# Antibody Fv variants against a dipteran sulfurtransferase

Target, a sulfurtransferase from Diptera: MATYEEVKDIPNHPEKYLFDVRNESELKETGVLPASINIPLSELEKALNLPEEDFAQTYGRVKPAVDAVLIFSCKAGGRAARAANLASTLGFTNAKAYAGSWTEWQAKQS

Starting Fv, with VH and VL each numbered sequentially: VH: QITLKESGPTLVKPTQTLTLTCTFSGFALKYGSIMVSWIRQPPGKALEWLASINYRDFKAYNPSLKSRLTVTKDTSKNQVVLTMTNMDPVDTATYYCARADLYTLKYWGQGTLVTVSS VL: DIQMTQSPSSLSTSVGDRVTITCRASQDIKSVLAWYQQKPGKAPKLLIYDASSLQSGVASRFSGSGSGTDFTFTISSLQPEDVATYFCQQAVKLPVTFGQGTKLEIK

Co-folded model of the target and the binder:
């Protein structure tokens, strides 16, 4: 599980990936975590199976290597946990969930 | 229509190795989220997850049994094989294979009772 | 490991009654919980996933609610064919773990 402090530090770690697996409409309502990439949970397997060039074109970043640190976030942590499990089954060895997700992030921004 | 069927011996002696085959139809192992899982249920007791495998050969094992378990697959035959070593009478159970969405067990085989007795 | 504890362990009630079964997780599992029905001599059948989502083909009298550590499974009006053992399962963290089951009978 990733901590709030680890997620807060993501902008200082260009080698790490913070994925928000909420739907786009949710992000429009709340805002986004800094340095996050939106990939809705329903699209995640397709995204992680994209060729490197297509991933970069779609998401604006080099596709993560299988050993890259991947942190998943959502609203309350349930979808994030499912996303981390999915990434692990696809061979990503350092996938973890931000259990507090947006709810914790928002609470800690005051 | 999605089906799974367990096959293998119904009686094994203590210390022997159990090999069970799950033969499935109506789906293929083509996605990371689609898993075949093995679960057992001792008579009158709770279900216990044993192992899971997907098309990329990602494997997960119950850590309390990991040294005794091996799961493999043959995708050309739509089969998954569970091997469990050093069988003991406490391992007497109905063994199920199931198709899962990650770890949620959506479609179950009928199960096979394996009795471990001298 | 995440322990799953069901209550009650058995229940006897009448056709048409509302049935409530609870499941408690030893750790926060968010909403990543499933409910299964197992009739005598049969394999389990998935009824509810993600705590409250009804699996396709499952009767609407079955429902689930809860998040975090406390979950509830409900049959709104018990039918004779609902005689079975019911159990919950968390799928958030390995190892996958199940509740011990609740045996439901009709008076």

All structures and binding effects described here come from computational prediction, not from measurements at the bench.

## 1. VL Lys30→Phe

Modelled in complex with the target, the VL Lys30→Phe mutant is seemingly a far stronger binder than the starting Fv. In CDR-L1, the lysine hydrogen-bonds to the backbone of target Ala76 and Ala99 and lies along Gly77 and Gly78. Phenylalanine gives up those bonds and the Ala76 contact, but still covers target Gly77, Gly78 and Ala99 and also reaches Met1 and Ala81. Nearby, VL Val32 loses touch with target Gly78.

Glycines and alanines leave an open surface that probably suits a flat, nonpolar ring better than a flexible, charged chain. This mutant becomes the parent, the design on which further substitutions are made and judged.

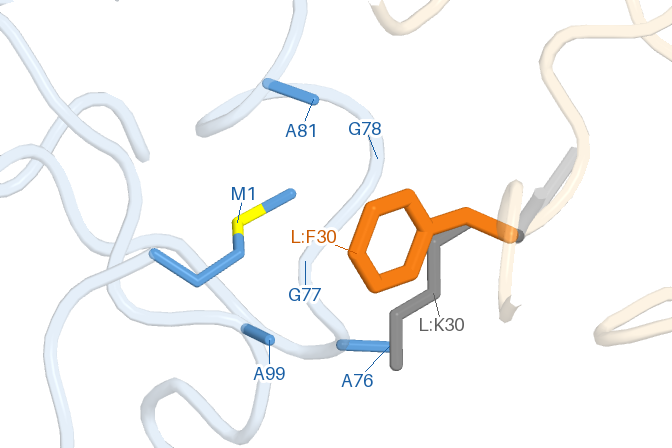
VL Lys30→Phe, with the old side chain in gray, the new one in orange, and target Met1, Ala76, Gly77, Gly78, Ala81 and Ala99 in blue. Throughout, dashed lines are the polar contacts of just the one model drawn; the text goes by what most predictions agree on, which may be fewer bonds.

## 2. VH Phe58→Asp

The VH Phe58→Asp mutant is expected to bind far less avidly than the parent. In CDR-H2, the phenylalanine rests against Ser88 and Thr89 on a target helix. With aspartate, the complex cannot be modelled reliably, so there are no new contacts to read. A short, charged side chain is presumably a poor replacement for the broad face of the ring.

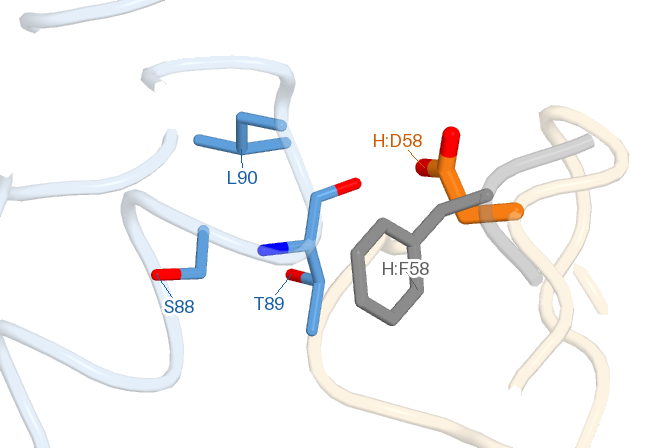
VH Phe58→Asp beside target Ser88, Thr89 and Leu90.

## 3. VH Phe58→Tyr

In the presence of VH Phe58→Tyr, predicted binding appears essentially unaffected. Tyrosine lies against target Ser88 and Thr89 just as phenylalanine does. This suggests that the shared aromatic ring does the work, while the added hydroxyl is tolerated without evident benefit. The parent keeps phenylalanine.

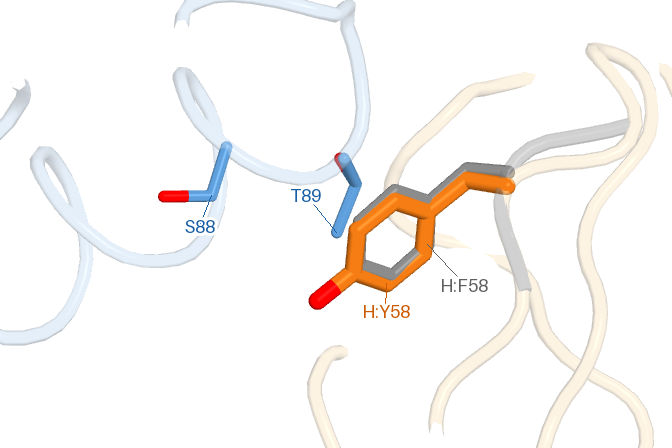
VH Phe58→Tyr with target Ser88 and Thr89.

## 4. VH Ser33→Ile

For VH Ser33→Ile, the computed binding call is about unchanged relative to the parent. This CDR-H1 serine only grazes target Glu45, Leu86 and Thr89, and isoleucine stays just as marginal beside Glu45 and Leu86. The extra hydrophobic bulk apparently finds little surface to bury. The substitution is not carried forward.

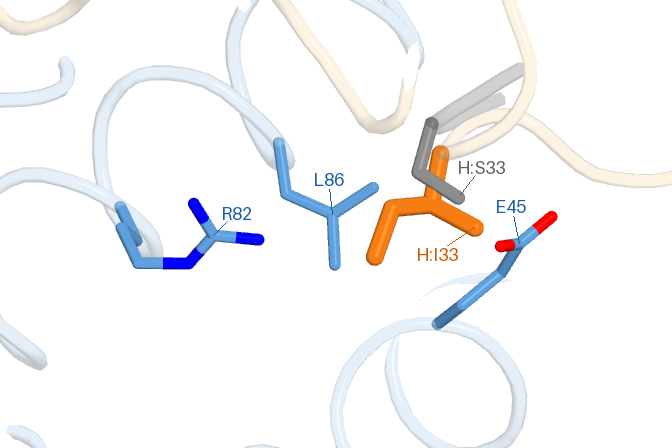
VH Ser33→Ile near target Glu45, Arg82 and Leu86.

## 5. VH Phe58→Leu

Against the parent, VH Phe58→Leu comes out worse in the prediction. Leucine holds on to target Thr89 but trades Ser88 for Leu90 and Gly91. Hydrophobic character alone seems insufficient at this position, perhaps because a branched side chain cannot lie across Ser88 and Thr89 the way a ring does. VH Phe58 stays.

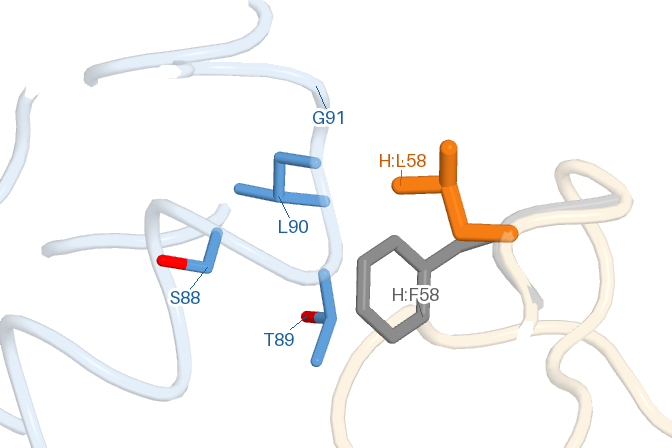
VH Phe58→Leu with target Ser88, Thr89, Leu90 and Gly91.

## 6. VL Asp50→Met

With VL Asp50→Met, predicted affinity for the target is roughly maintained. The CDR-L2 aspartate forms a salt bridge with target Arg82, whereas methionine simply leans against that arginine. Meanwhile, VH Asp101 takes up a salt bridge with Arg82, and VL Val32 regains its contact with target Gly78.

Compensation is a plausible reading: the arginine still has an acidic partner, now supplied by the other chain. An even outcome can thus conceal a rearranged interface. The parent retains VL Asp50.

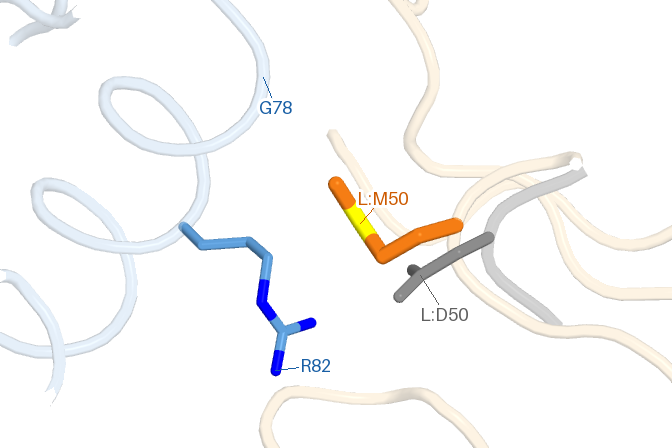
VL Asp50→Met beside target Gly78 and Arg82.

## 7. VH Phe58→Asn

In the modelled complex, the VH Phe58→Asn mutant looks like a weaker binder than the parent. Asparagine still touches target Thr89 and replaces the ring's contact with Ser88 by a hydrogen bond to that residue's backbone. The bond apparently does not repay the lost aromatic surface, possibly because an amide must give up water to form it. The substitution is dropped.

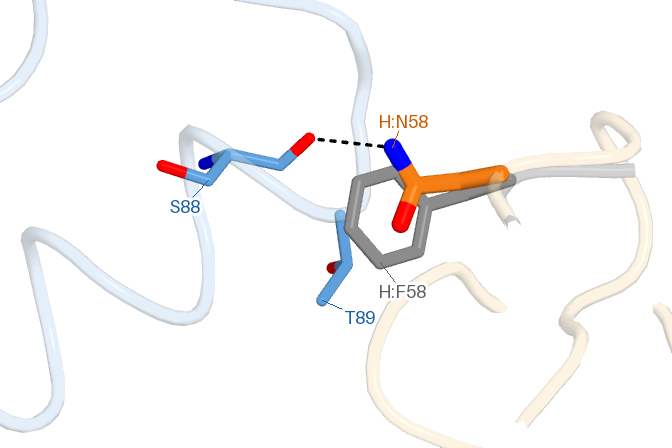
VH Phe58→Asn next to target Ser88 and Thr89.

## 8. VH Leu102→Ser

The VH Leu102→Ser mutant is expected to bind much as the parent does. The CDR-H3 leucine sits against target Asn85 and Leu86, while serine makes no lasting contact with the target. The contacts do not explain why this loss costs so little, but they show that a residue can touch the target without being essential to the prediction. Leucine is retained.

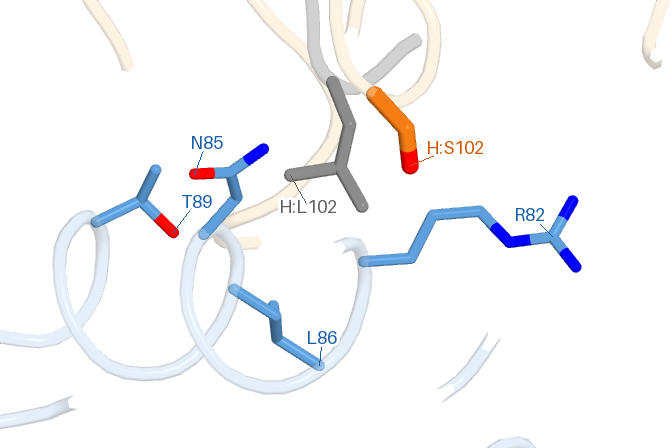
VH Leu102→Ser with target Arg82, Asn85, Leu86 and Thr89.

## 9. VH Lys106→Asp

With VH Lys106→Asp in place, predicted binding appears enhanced. Neither residue at this CDR-H3 position holds a contact with the target, so direct interactions offer no explanation. Reversing the charge might influence the shape of the loop or the overall electrostatics of the Fv, although both ideas are conjecture. The mutant becomes the parent, carrying VL Phe30 and VH Asp106.

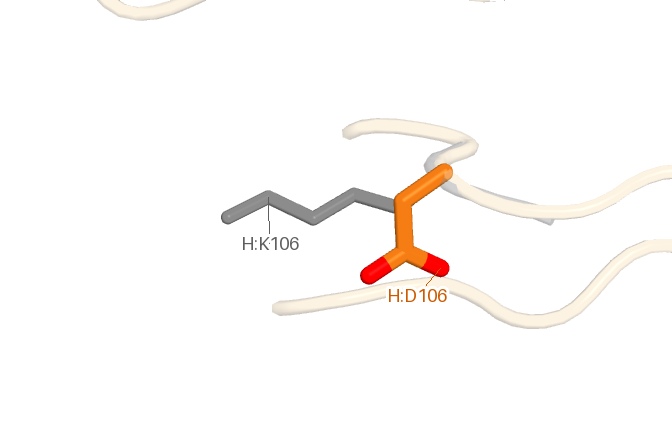
VH Lys106→Asp, with no target residue close enough to be drawn.

## 10. VH Phe58→Leu

For VH Phe58→Leu, now alongside VH Asp106, the computed binding call is greatly weakened relative to the parent. The ring over target Ser88 and Thr89 is removed again, and this time no trustworthy binding arrangement emerges. The direction agrees with mutant 5 and supports a preference for an aromatic residue. Why the penalty is larger in this background is unclear.

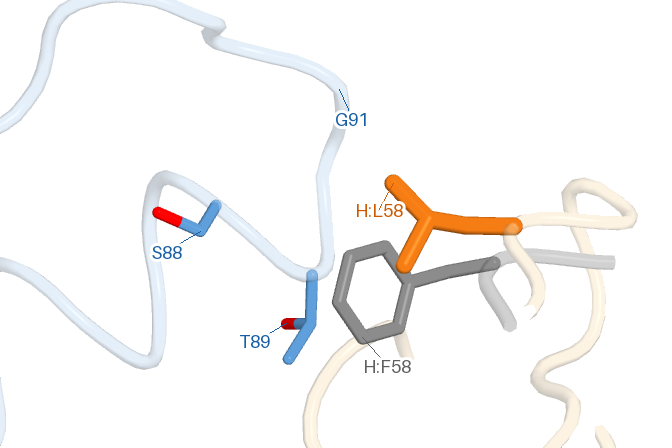
VH Phe58→Leu near target Ser88, Thr89 and Gly91.

## 11. VH Gly32→His

Compared with the parent, VH Gly32→His is predicted to be far worse. The backbone of this CDR-H1 glycine hydrogen-bonds to target Glu45 and Thr89. With histidine, the placement of the Fv on the target becomes uncertain. Glycine probably permits a close approach, or a backbone conformation, that a bulky side chain prevents. VH Gly32 is kept.

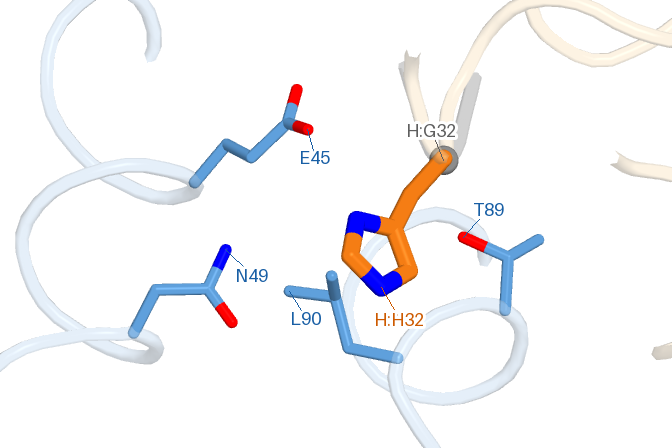
VH Gly32→His with target Glu45, Asn49, Thr89 and Leu90.

## 12. VL Ser31→Asp

With VL Ser31→Asp, predicted affinity for the target improves. The CDR-L1 serine only brushes target Arg82, and the aspartate makes similarly faint contact with Gly78. Such light contacts hardly account for the gain. A negative charge in the neighborhood of Arg82 may help at a distance, though no salt bridge from this residue is seen. VL Asp31 joins VL Phe30 and VH Asp106 in the parent.

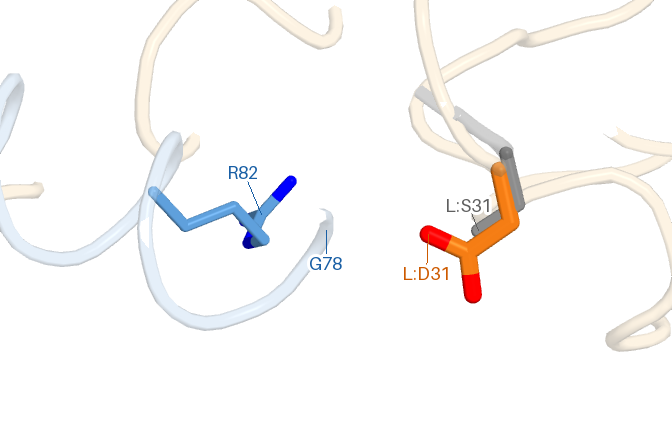
VL Ser31→Asp beside target Gly78 and Arg82.

## 13. VH Phe58→Val

Modelled with the target, the VH Phe58→Val mutant is seemingly a weaker binder than the parent. Valine reaches target Thr89 but no longer Ser88, and is probably too short to span both. Aspartate, leucine, asparagine and valine all fall behind at this position while tyrosine holds level, which points to the aromatic ring as the useful feature. The parent is unchanged.

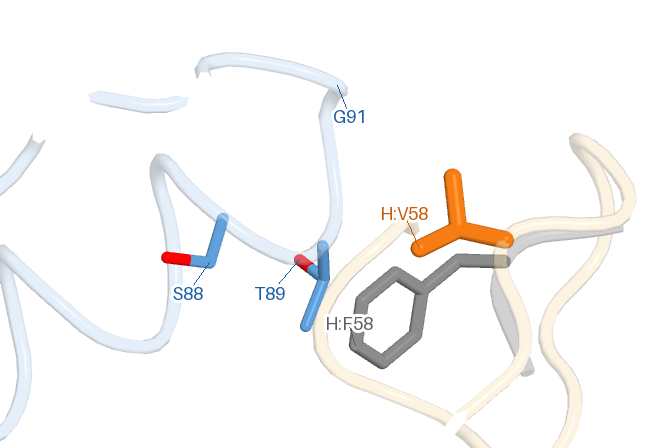
VH Phe58→Val with target Ser88, Thr89 and Gly91.

## 14. VL Phe30→Leu

The VL Phe30→Leu mutant is predicted to bind much less avidly than the parent. Leucine still covers target Gly77 and Gly78 but loses Met1, Ala81 and Ala99. The effect also spreads: VL Val32, which meets target Gly78 and Arg82 in this parent, loses both, and VH Tyr31 parts from target Glu45.

The benefit of phenylalanine therefore seems to depend on its reach and flat shape as well as its hydrophobicity. It may also help seat the whole Fv. VL Phe30 stays.

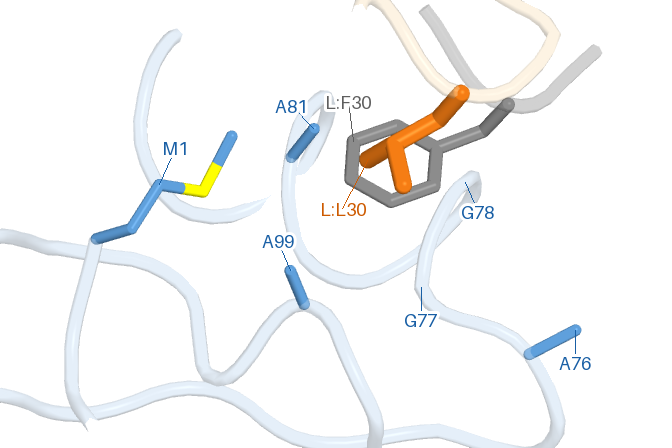
VL Phe30→Leu with target Met1, Ala76, Gly77, Gly78, Ala81 and Ala99.

## 15. VH Tyr55→Arg

In the presence of VH Tyr55→Arg, predicted binding appears diminished. The CDR-H2 tyrosine skims target Glu45, Asn49 and Leu90. Arginine settles on no target residue, despite the acidic Glu45 nearby, so an opposite charge in the vicinity does not guarantee a salt bridge. The lost contacts are slight, and the tyrosine may matter more for supporting its own loop. It is retained.

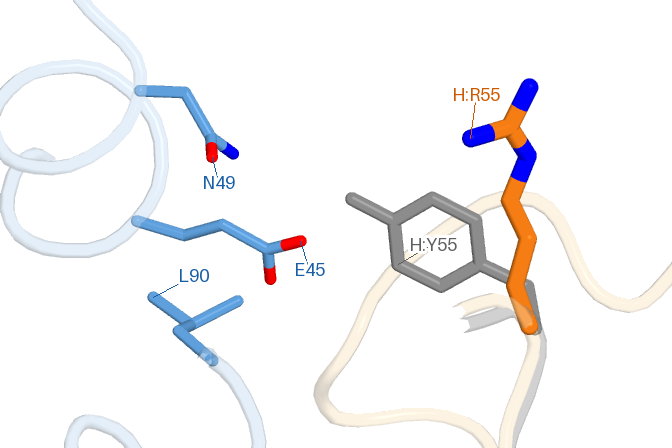
VH Tyr55→Arg near target Glu45, Asn49 and Leu90.

## 16. VL Asp31→His

Set against the parent, VL Asp31→His is computed to be worse. The aspartate's faint contact with target Gly78 disappears, histidine finds no stable partner on the target, and neighboring VL Val32 loses target Arg82. Aspartate now outranks both serine and histidine here, consistent with a benefit from negative charge or an indirect effect on CDR-L1. The parent keeps VL Asp31.

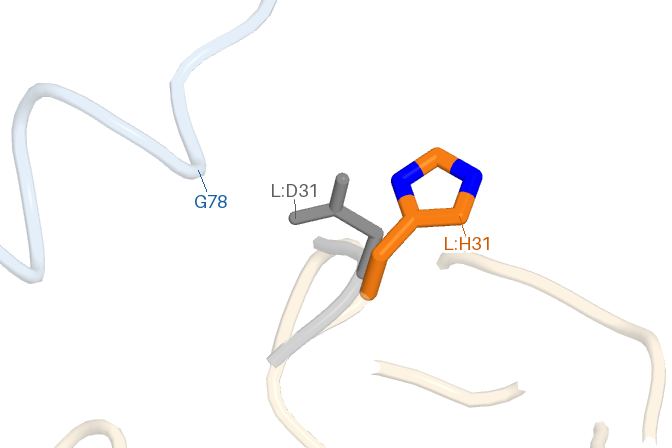
VL Asp31→His beside target Gly78.

## 17. VH Leu102→Phe

With VH Leu102→Phe, predicted affinity for the target worsens. In this parent, leucine contacts target Arg82, Asn85 and Leu86. Phenylalanine keeps Arg82 and Leu86 and reaches Leu41, but leaves Asn85. Elsewhere, the backbone of VL Ala91 loses its hydrogen bond to target Asn85, and target Glu45 gains a hydrogen bond from VH Tyr55 while losing contact with VH Tyr31.

Since serine is tolerated here in an earlier parent, the likelier problem is excess bulk disturbing the surrounding interactions. The substitution is not kept.

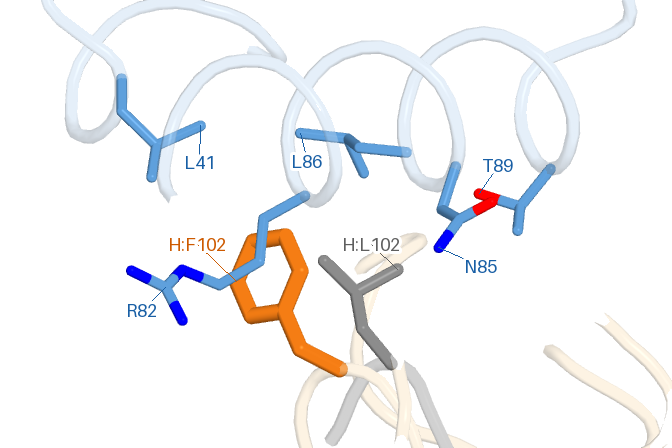
VH Leu102→Phe with target Leu41, Arg82, Asn85, Leu86 and Thr89.

## 18. VL Val32→Asp

In the modelled complex, the VL Val32→Asp mutant looks like a far weaker binder than the parent. The CDR-L1 valine nestles against target Gly78 and Arg82, whereas aspartate scarcely reaches Arg82. Contacts also fail across the interface: VH Tyr31 leaves target Glu45, VH Arg56 loses its hydrogen bond to the target Leu90 backbone, and the VL Val92 backbone loses its bond to target Asn85.

Aspartate is favored at adjacent VL position 31, but here it probably puts a charge where close nonpolar contact is needed. VL Val32 stays.

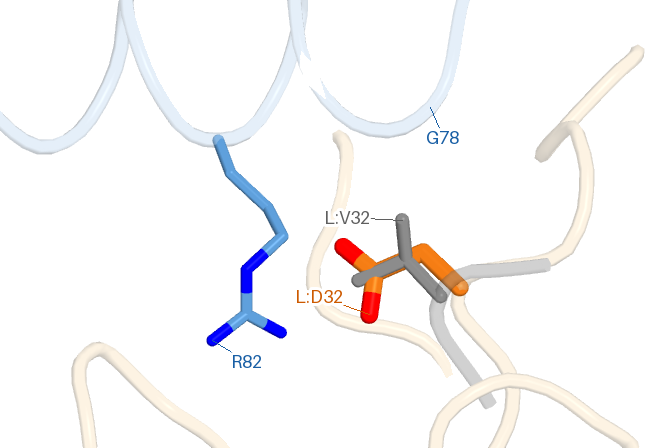
VL Val32→Asp next to target Gly78 and Arg82.

## Final design

The best design is mutant 12, which combines VL Lys30→Phe/Ser31→Asp with VH Lys106→Asp. It is predicted to bind far better than the starting Fv, and its interface is modelled with confidence.

Final sequence: VH: QITLKESGPTLVKPTQTLTLTCTFSGFALKYGSIMVSWIRQPPGKALEWLASINYRDFKAYNPSLKSRLTVTKDTSKNQVVLTMTNMDPVDTATYYCARADLYTLDYWGQGTLVTVSS VL: DIQMTQSPSSLSTSVGDRVTITCRASQDIFDVLAWYQQKPGKAPKLLIYDASSLQSGVASRFSGSGSGTDFTFTISSLQPEDVATYFCQQAVKLPVTFGQGTKLEIK

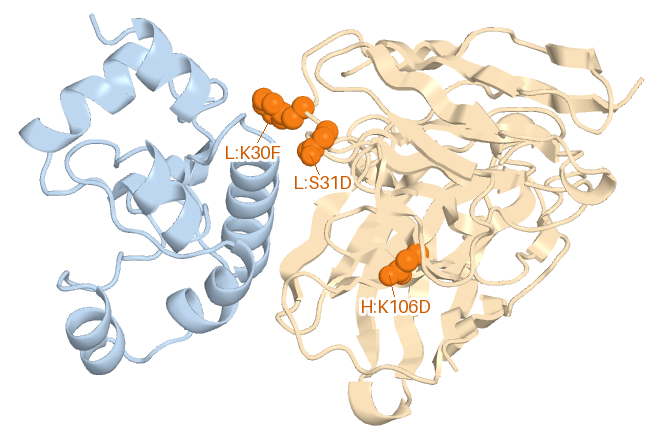
The whole final complex, with the target in pale blue, the Fv in pale orange, and the side chains that differ from the start as orange spheres.

## What this target wants from a binder

The predictions favor aromatic rings over two patches of small target residues. Phenylalanine at VL 30 covers target Gly77, Gly78, Ala81 and Ala99 and extends to Met1. Phenylalanine or tyrosine at VH 58 lies across target Ser88 and Thr89. Leucine is an inadequate stand-in at either position.

They also favor glycine at VH 32, whose backbone bonds to target Glu45 and Thr89, and a compact nonpolar valine at VL 32 against target Gly78 and Arg82. Target Arg82 pairs with VL Asp50, although VH Asp101 can apparently take over. In the final model, further hydrogen bonds link VH Asn54 to target Thr89, VH Arg56 to target Asn49 and Leu90, and the VL Ala91 and Val92 backbones to target Asn85; none of these binder positions is tested by substitution.

At the margins, aspartate is preferred at VL 31 and VH 106, for reasons the contacts leave open. VH 33 accepts serine or isoleucine, and VH 102 accepts leucine or serine. The predictions argue most strongly against removing either key ring, putting a bulky histidine at VH 32 or placing an acid at VL 32. They also disfavor phenylalanine at VH 102, arginine at VH 55 and histidine at VL 31.